# Reading a TssJ Binder, One Side Chain at a Time

The target is TssJ from Burkholderiales, an outer-membrane lipoprotein of the type VI secretion system, which bacteria use to inject toxins into neighboring cells. The binder is a 93-residue minibinder.

Target sequence: MSRLLPDLLKRLFVVGLAALLWGCSSTPKPTQVEIQLVGTADVNPDTRNRPSPVMVRVYELKTPAAFESADFFSLFDKDRETLAADLNTRDEFVLQPGQNLSLKRIAKPDTRFVAVLVAYRDLENARWRAVGGLNLGKKQVVRITAGPRAVDLSVARK

Starting binder sequence: DEMEEELQEYERLKRKLKRLERQFRRLKKRFKRLRRELARSGEFSEKEKREILREMEEILRRIERKVQFKRLDLMFQELYIKYEMEKEMERRR

Here is the predicted structure of the unmutated complex.
């Protein structure tokens, strides 16, 4: 009787310790992002007012400050250096007039923002960037619409 | 034909870009040498040295911006040609 009680207490202690380790190592929910890219029918017109293809970059960022303060060419030519530690993921796309693209991904755990850069022909009269905050650990849609001279970005939970 | 004109424009932009890039590289080298020589010179005051350096940096910045915009022009022409070729292929199907 007395020897069974110490062994049972050791087994209960080990089980309790394992449960504590299990609770301490719980995995956070993934941040699931569906990125929808839309090029309008009249996107990126040239000097003859013809719609034309446009280069689009999508960034996943820890913080947005470097992206929001940078000159266009600092990002276009040297985005990895300019964004430095803020940059988690970088993707580049070409959108044709009227084209829709969609992709799904899991963001890195410390990704807080999605940002977009659009290389417009009429750069000096364009709103060529946008940023949106992600909902951590949630499923969400990031809709990016590249219009004639302006890009919009919205985030909506699924 | 119309596509031939767009290809000729692409080659024109490409030649202009190469020329600007050579100008930029040569000016950067010249600027680097002059900066070193100016730092060792006793012919100019520190105020004059700062003014000379500022003027040189402004010139360099202007040419760099021209290179940057020409690179965009070339990219836009390439994307346009590809887009028009894809549209022509779709019409022939």
């Amino acid at each position: 009787m007395s020897r069974l009680l110490p062994d049972l207490l050791k087994r209960l202690f080990v089980v309790g310790l394992a449960a504590l380790l299990w609770g301490c190592s719980s995995t956070p929910k993934p941040t699931q992002v569906e990125i929808q890219l839309v090029g309008t029918a009249d996107v990126n017109p040239d000097t003859r007012n013809r719609p034309s293809p446009v280069m689009v970059r999508v960034y996943e960022l820890k913080t947005p400050a470097a992206f929001e303060s940078a000159d266009f060419f600092s990002l276009f030519d040297k985005d990895r250096e300019t964004l430095a530690a803020d940059l988690n993921t970088r993707d580049e796309f070409v959108l044709q007039p009227g084209q829709n693209l969609s992709l799904k991904r899991i963001a890195k755990p410390d990704t807080r923002f999605v940002a977009v850069l659009v290389a417009y022909r009429d750069l000096e009269n364009a709103r060529w960037r946008a940023v949106g905050g992600l909902n951590l650990g949630k499923k969400q849609v990031v809709r990016i619409t590249a219009g004639p001279r302006a890009v919009d970005l919205s985030v909506a939970r699924k | 034909d119309e596509m031939e004109e767009e290809l000729q424009e692409y080659e024109r932009l490409k030649r202009k870009l190469k020329r600007l890039e050579r100008q930029f590289r040569r000016l950067k080298k010249r600027f680097k040498r002059l900066r070193r020589e100016l730092a060792r010179s006793g012919e100019f005051s520190e105020k004059e040295k700062r003014e000379i350096l500022r003027e040189m940096e402004e010139i360099l910045r202007r040419i760099e911006r021209k290179v940057q915009f020409k690179r965009l022009d070339l990219m836009f022409q390439e994307l346009y040609i590809k887009y028009e070729m894809e549209k022509e292929m779709e019409r022939r199907r």

The site on TssJ has a greasy center and polar edges. Target residues F72, F73 and F76 form an aromatic patch on a helix, with D71 and D77 close by. Around it lie the strand residues V54, M55 and V94, the loop residues P53, Q96 and P97, a second loop running through A119, Y120 and R121, and the positively charged R48 and R50.

The starting binder meets this surface with its second helix. Binder residues R65, Q68, F69 and L72 cover the aromatic patch, and R65 also forms a salt bridge with D71. Further along, M75, F76, L79, Y80, Y83 and E86 reach the strands and loops. No assay stands behind any of this: the structures and every effect on binding are a model's predictions.

Each trial below changes one binder residue in the running best, which at first is the starting design.

## The A119–R121 loop and the proline edge

Trial 1 is F76->K, on helix 2. Due to F76->K, the interaction is predicted to be severely undermined, so the starting design remains the running best. F76 packs against A119, Y120 and R121 of the target. K76 still packs on Y120 and R121, and its side chain hydrogen-bonds to the backbone of both, but it loses A119. A likely reason for the drop is charge, since lysine brings a positive group close to the target's own positive R121.

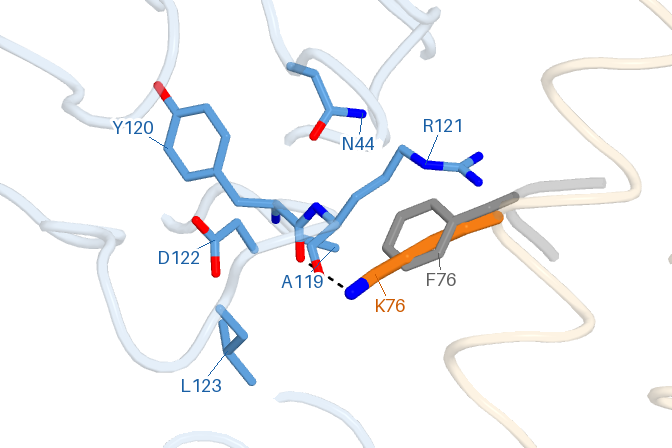
F76->K, with the old side chain in gray, the new one in orange and target residues in blue, including A119, Y120 and R121. The close-ups each come from a single predicted structure, whose polar contacts are dashed; the text counts only contacts that most of the models share.

Trial 2 is Y83->K, near the far end of the same helix. In comparison to the running best, the binder carrying Y83->K shows a large predicted loss of affinity for the target, and it is set aside. Y83 lays an aromatic ring against P53, Q96 and P97. The model cannot settle on a reliable position for K83, so no replacement contacts can be named. Lysine's charge probably suits this proline-rich edge less well than tyrosine's ring.

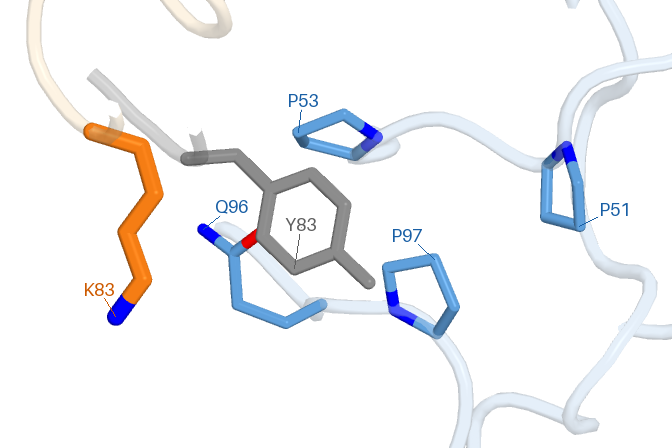
Y83->K beside target residues P51, P53, Q96 and P97.

## The phenylalanine patch and its surroundings

Trial 3 is L72->Y, at the center of the interface. Against the target, L72->Y makes for a worse binder, by a plain margin in the predictions, and L72 stays. The leucine packs on F72, F73 and F76. Y72 keeps all three, adds A119, Y120 and L123, and hydrogen-bonds to the backbone of A119 and Y120. Yet binder residue R65 no longer packs on F73. The bulkier side chain may gain its own contacts at a neighbor's expense.

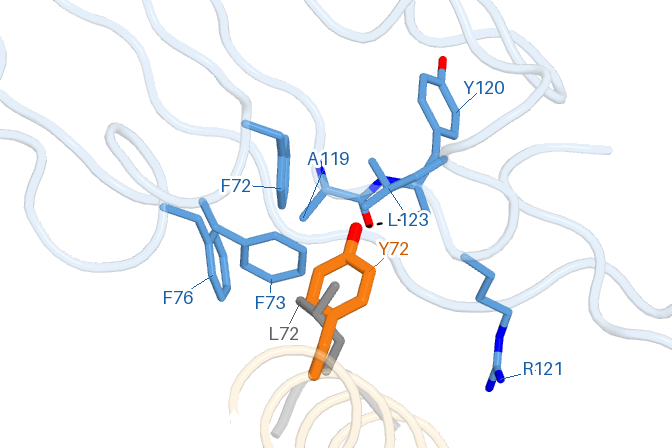
L72->Y among target residues F72, F73, F76, A119, Y120 and L123.

Trial 4 is L72->F, at the same position. Incorporating L72->F is expected to reduce affinity by a large margin, so the running best is unchanged. F72 of the binder packs on the same six target residues as the tyrosine did, but without its hydrogen bonds, and R65 again loses its packing on F73. Size looks like the shared problem of the two rings, and here there is no polar group to offset it.

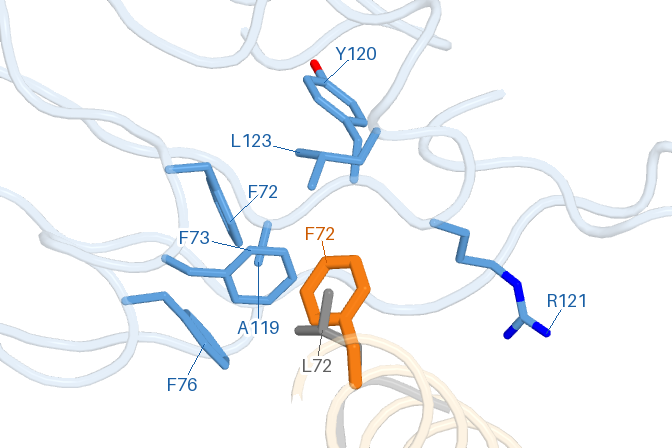
L72->F among target residues F72, F73, F76, A119, Y120 and L123.

Trial 5 is Y83->M, back at the proline edge. Due to Y83->M, the interaction is left essentially undisturbed in the predictions, and with no gain to carry forward, Y83 stays. M83 still packs on P53 and Q96 but gives up P97. Methionine is long and nonpolar, which may let it stand in for the ring.

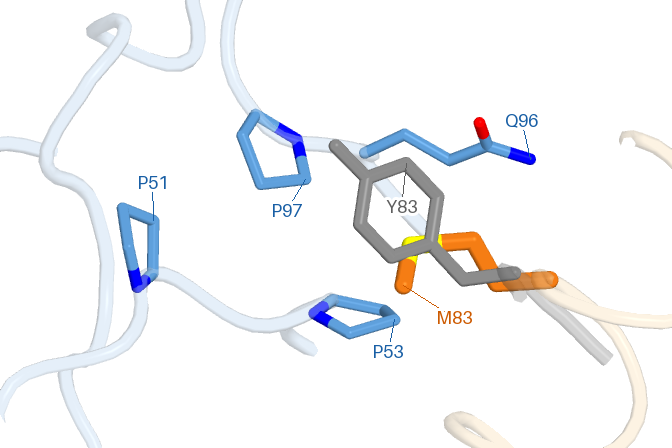
Y83->M beside target residues P51, P53, Q96 and P97.

Trial 6 is L72->I, a swap between two side chains of equal size and similar greasiness. In comparison to the running best, the binder carrying L72->I shows a large modelled loss of affinity for the target, and it is not kept. Leucine's contacts with F72, F73 and F76 are clear, whereas the model finds no dependable placement for I72. Since size and polarity barely change, the difference probably lies in the shape of the side chain, which branches closer to the backbone in isoleucine.

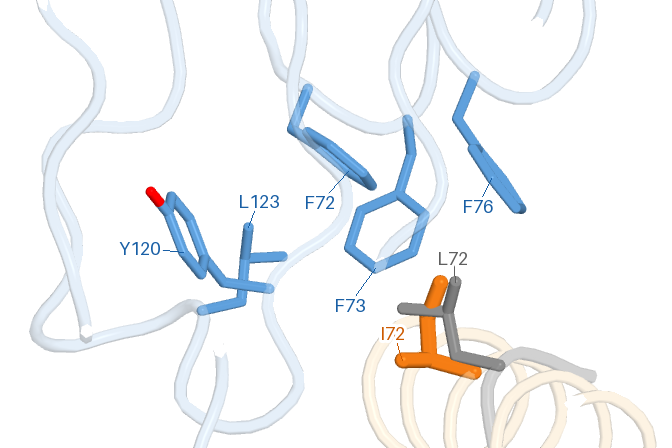
L72->I beside target residues F72, F73, F76, Y120 and L123.

Trial 7 is Y83->F, which removes only the tyrosine's hydroxyl. Against the target, Y83->F makes for a worse binder, a plain step down by prediction, and the tyrosine is retained. F83 packs on P53 and Q96 and loses P97. M83 has that same set of contacts without the same penalty, so the contacts do not explain this result.

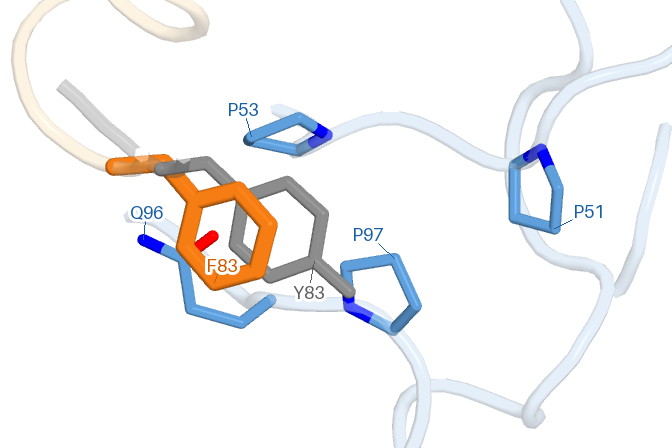
Y83->F beside target residues P51, P53, Q96 and P97.

Trial 8 is Q68->V, at the edge of the aromatic patch. Incorporating Q68->V is predicted to reduce affinity sharply, so Q68 stays in place. The glutamine packs on F73 and hydrogen-bonds to D77. V68 packs on F73, F76 and D77, which is more packing, but its side chain cannot form a hydrogen bond. Within the binder, E64 and K78 also form a new salt bridge. Leaving the charged D77 without a polar partner is a plausible cost.

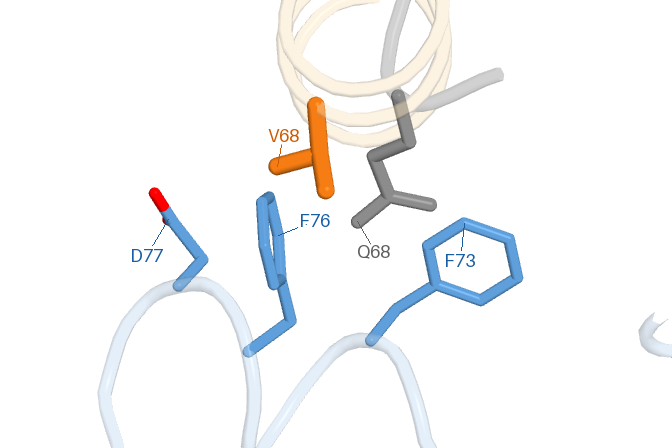
Q68->V beside target residues F73, F76 and D77.

## The strand face around V94

Trial 9 is L79->V, which shortens a greasy side chain. Due to L79->V, the interaction is heavily undermined according to the model, and the mutation is dropped. Both L79 and V79 pack on P53 and V94, so the list of partners is no help here. The smaller valine may simply fill less of the space between them.

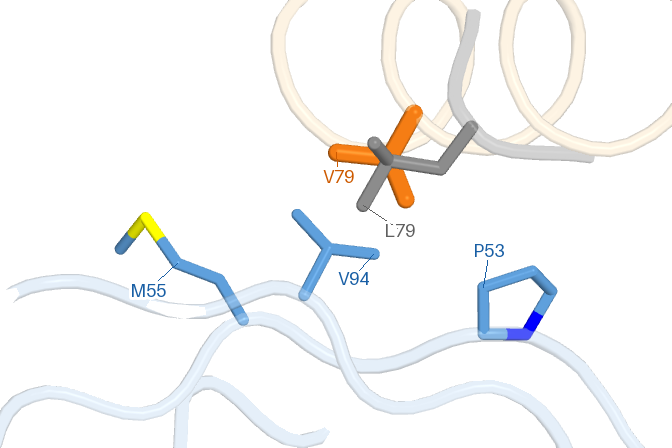
L79->V beside target residues P53, M55 and V94.

Trial 10 is L79->Y, which goes the other way in size. In comparison to the running best, the binder carrying L79->Y shows a large expected loss of affinity for the target, leaving L79 in place. Y79 keeps V94 but trades P53 for M55. Meanwhile, binder residue M75 loses its packing on M55, and E86 loses its hydrogen bond to Q96. The larger side chain seems to disturb its neighbors.

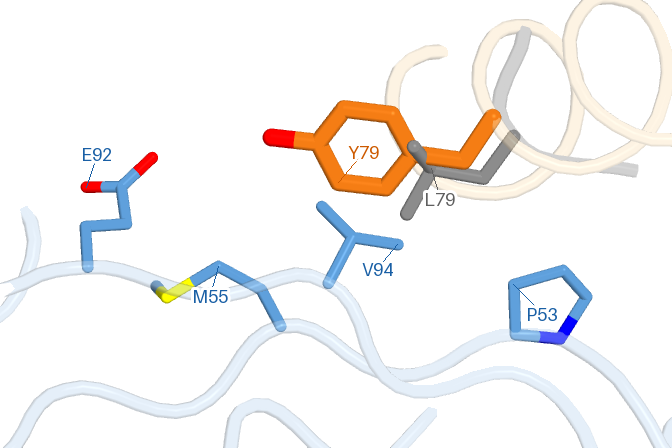
L79->Y beside target residues P53, M55, E92 and V94.

Trial 11 is Y83->L, one more nonpolar option at the proline edge. Against the target, Y83->L makes for a much worse binder in the predictions, and it goes no further. L83 packs on P53 and Q96 but not P97, just as methionine and phenylalanine do. This time there are losses elsewhere too: L72 no longer packs on F72 of the target, and E86 loses its hydrogen bond to Q96. Those wider losses may account for some of the drop.

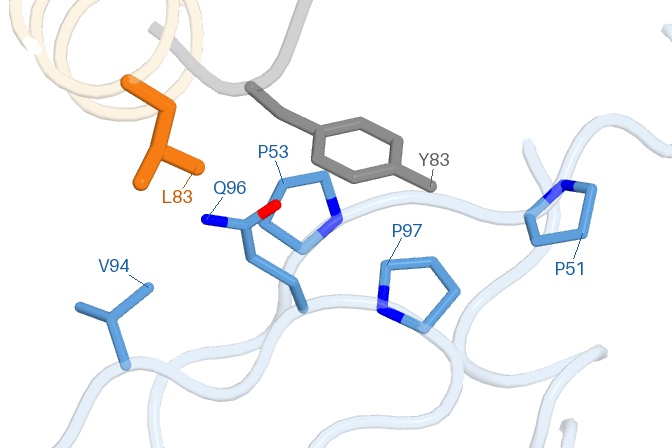
Y83->L beside target residues P51, P53, V94, Q96 and P97.

## The arginine corner

Trial 12 is Y80->F, another removal of a single hydroxyl. Incorporating Y80->F is predicted to boost affinity, by a plain margin, and the binder carrying F80 becomes the running best. Y80 hydrogen-bonds to R50 of the target, while F80 packs on R50 instead. An aromatic ring can pack well against an arginine side chain, which may more than repay the lost hydrogen bond.

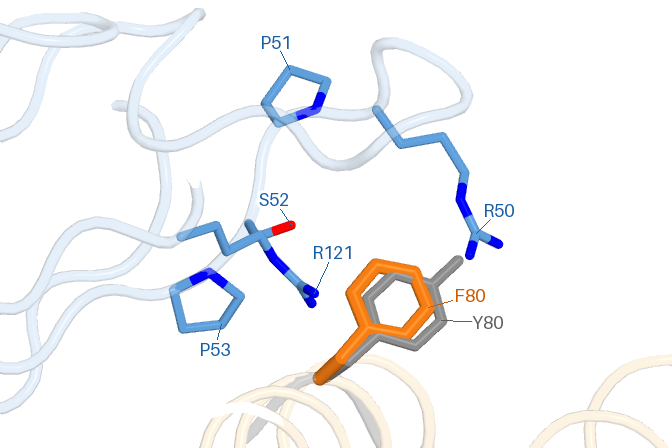
Y80->F beside target residues R50, P51, S52, P53 and R121.

Trial 13 is E6->S, on helix 1 and now in the F80 background. Due to E6->S, the interaction is undermined, plainly though not drastically, in the model's estimate, so E6 stays. In the running best, E6 forms a salt bridge with R50. S6 has no lasting contact with the target. Serine carries no charge, so losing the attraction to a positive arginine is the likely cost.

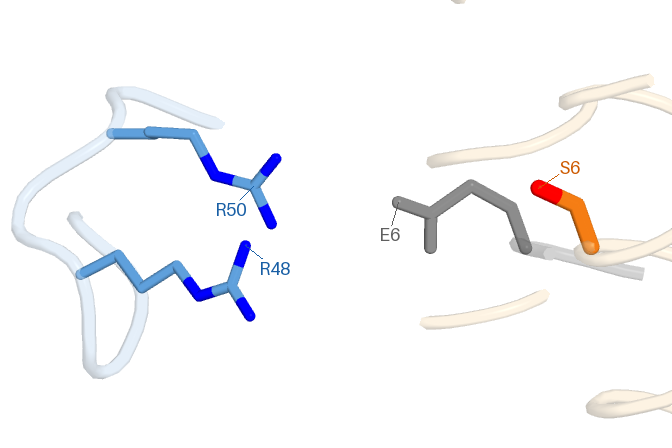
E6->S beside target residues R48 and R50.

## The A119–R121 loop again, and the binder's own loop

Trial 14 is F76->N, at the position first tested as lysine. In comparison to the running best, the binder carrying F76->N shows a plain predicted gain in affinity for the target, and it becomes the new running best, with F80 still in place. F76 packs on A119, Y120 and R121. N76 keeps its packing on R121, and its side chain hydrogen-bonds to N44 and to the backbone of A119. Nearby, L72 now also packs on A119 and L123, and L79 on V54. Asparagine is polar but uncharged, so it can hydrogen-bond here without placing a second positive charge near R121, a likely advantage over lysine.

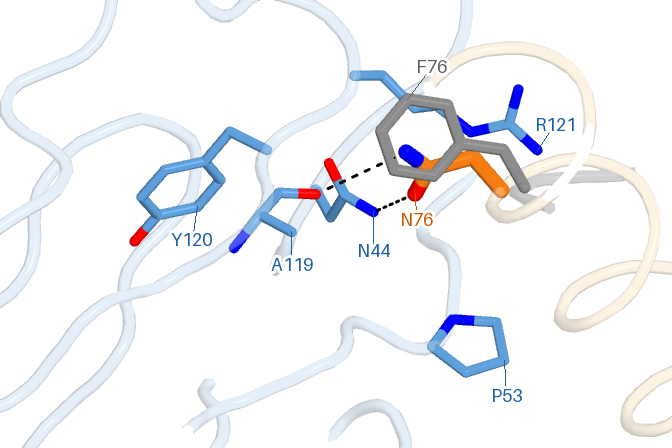
F76->N beside target residues N44, P53, A119, Y120 and R121.

Trial 15 is S45->T, in the loop between the binder's helices. Against the target, S45->T makes for an essentially unchanged binder, as far as the model can tell, and S45 is kept. Neither side chain has a lasting contact with TssJ, which fits the flat result.

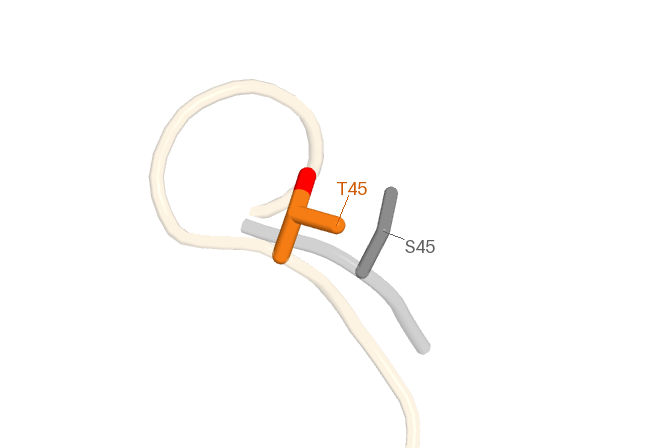
S45->T in the binder's loop, with no target residue close enough to be drawn.

## The finished interface

The overall best is the design from trial 14, which carries Y80->F and F76->N. Its predicted binding is far better than the starting design's, and the model is confident in the interface.

Final binder sequence: DEMEEELQEYERLKRKLKRLERQFRRLKKRFKRLRRELARSGEFSEKEKREILREMEEILRRIERKVQFKRLDLMNQELFIKYEMEKEMERRR

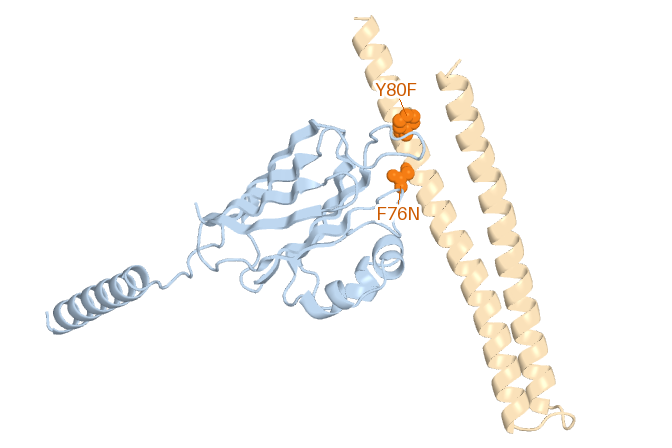
The whole final complex, with the target in pale blue, the binder in pale orange, and the side chains that differ from the start, F80 and N76, as orange spheres.

## What this target wants from a binder

The predictions favor a greasy helix face with well-chosen polar groups around it. At the center, position 72 wants leucine: isoleucine, phenylalanine and tyrosine all fare worse, even when the rings make more contacts. Position 79 also favors leucine, with both the smaller valine and the larger tyrosine costing a great deal.

Around that core, the needs differ. Position 68 favors glutamine over valine, though its hydrogen bond to D77 no longer appears in the final model, so the reason remains open. Position 76, facing the A119–R121 loop, does best with a neutral side chain that can hydrogen-bond; lysine is a poor choice there. Position 80 favors phenylalanine against R50, and position 6 favors a negative charge, which in the final model pairs with both R48 and R50.

At position 83, by the prolines, tyrosine is a sound choice and methionine a predicted equal, while phenylalanine, leucine and lysine are best avoided. R65, F69, M75 and E86 also touch the target in the final model, but no trial changes them, so their importance is untested.

The broader lesson is that more contacts do not guarantee a better prediction. Fit, charge and the effect on neighboring side chains deserve as much attention as the number of residues touched.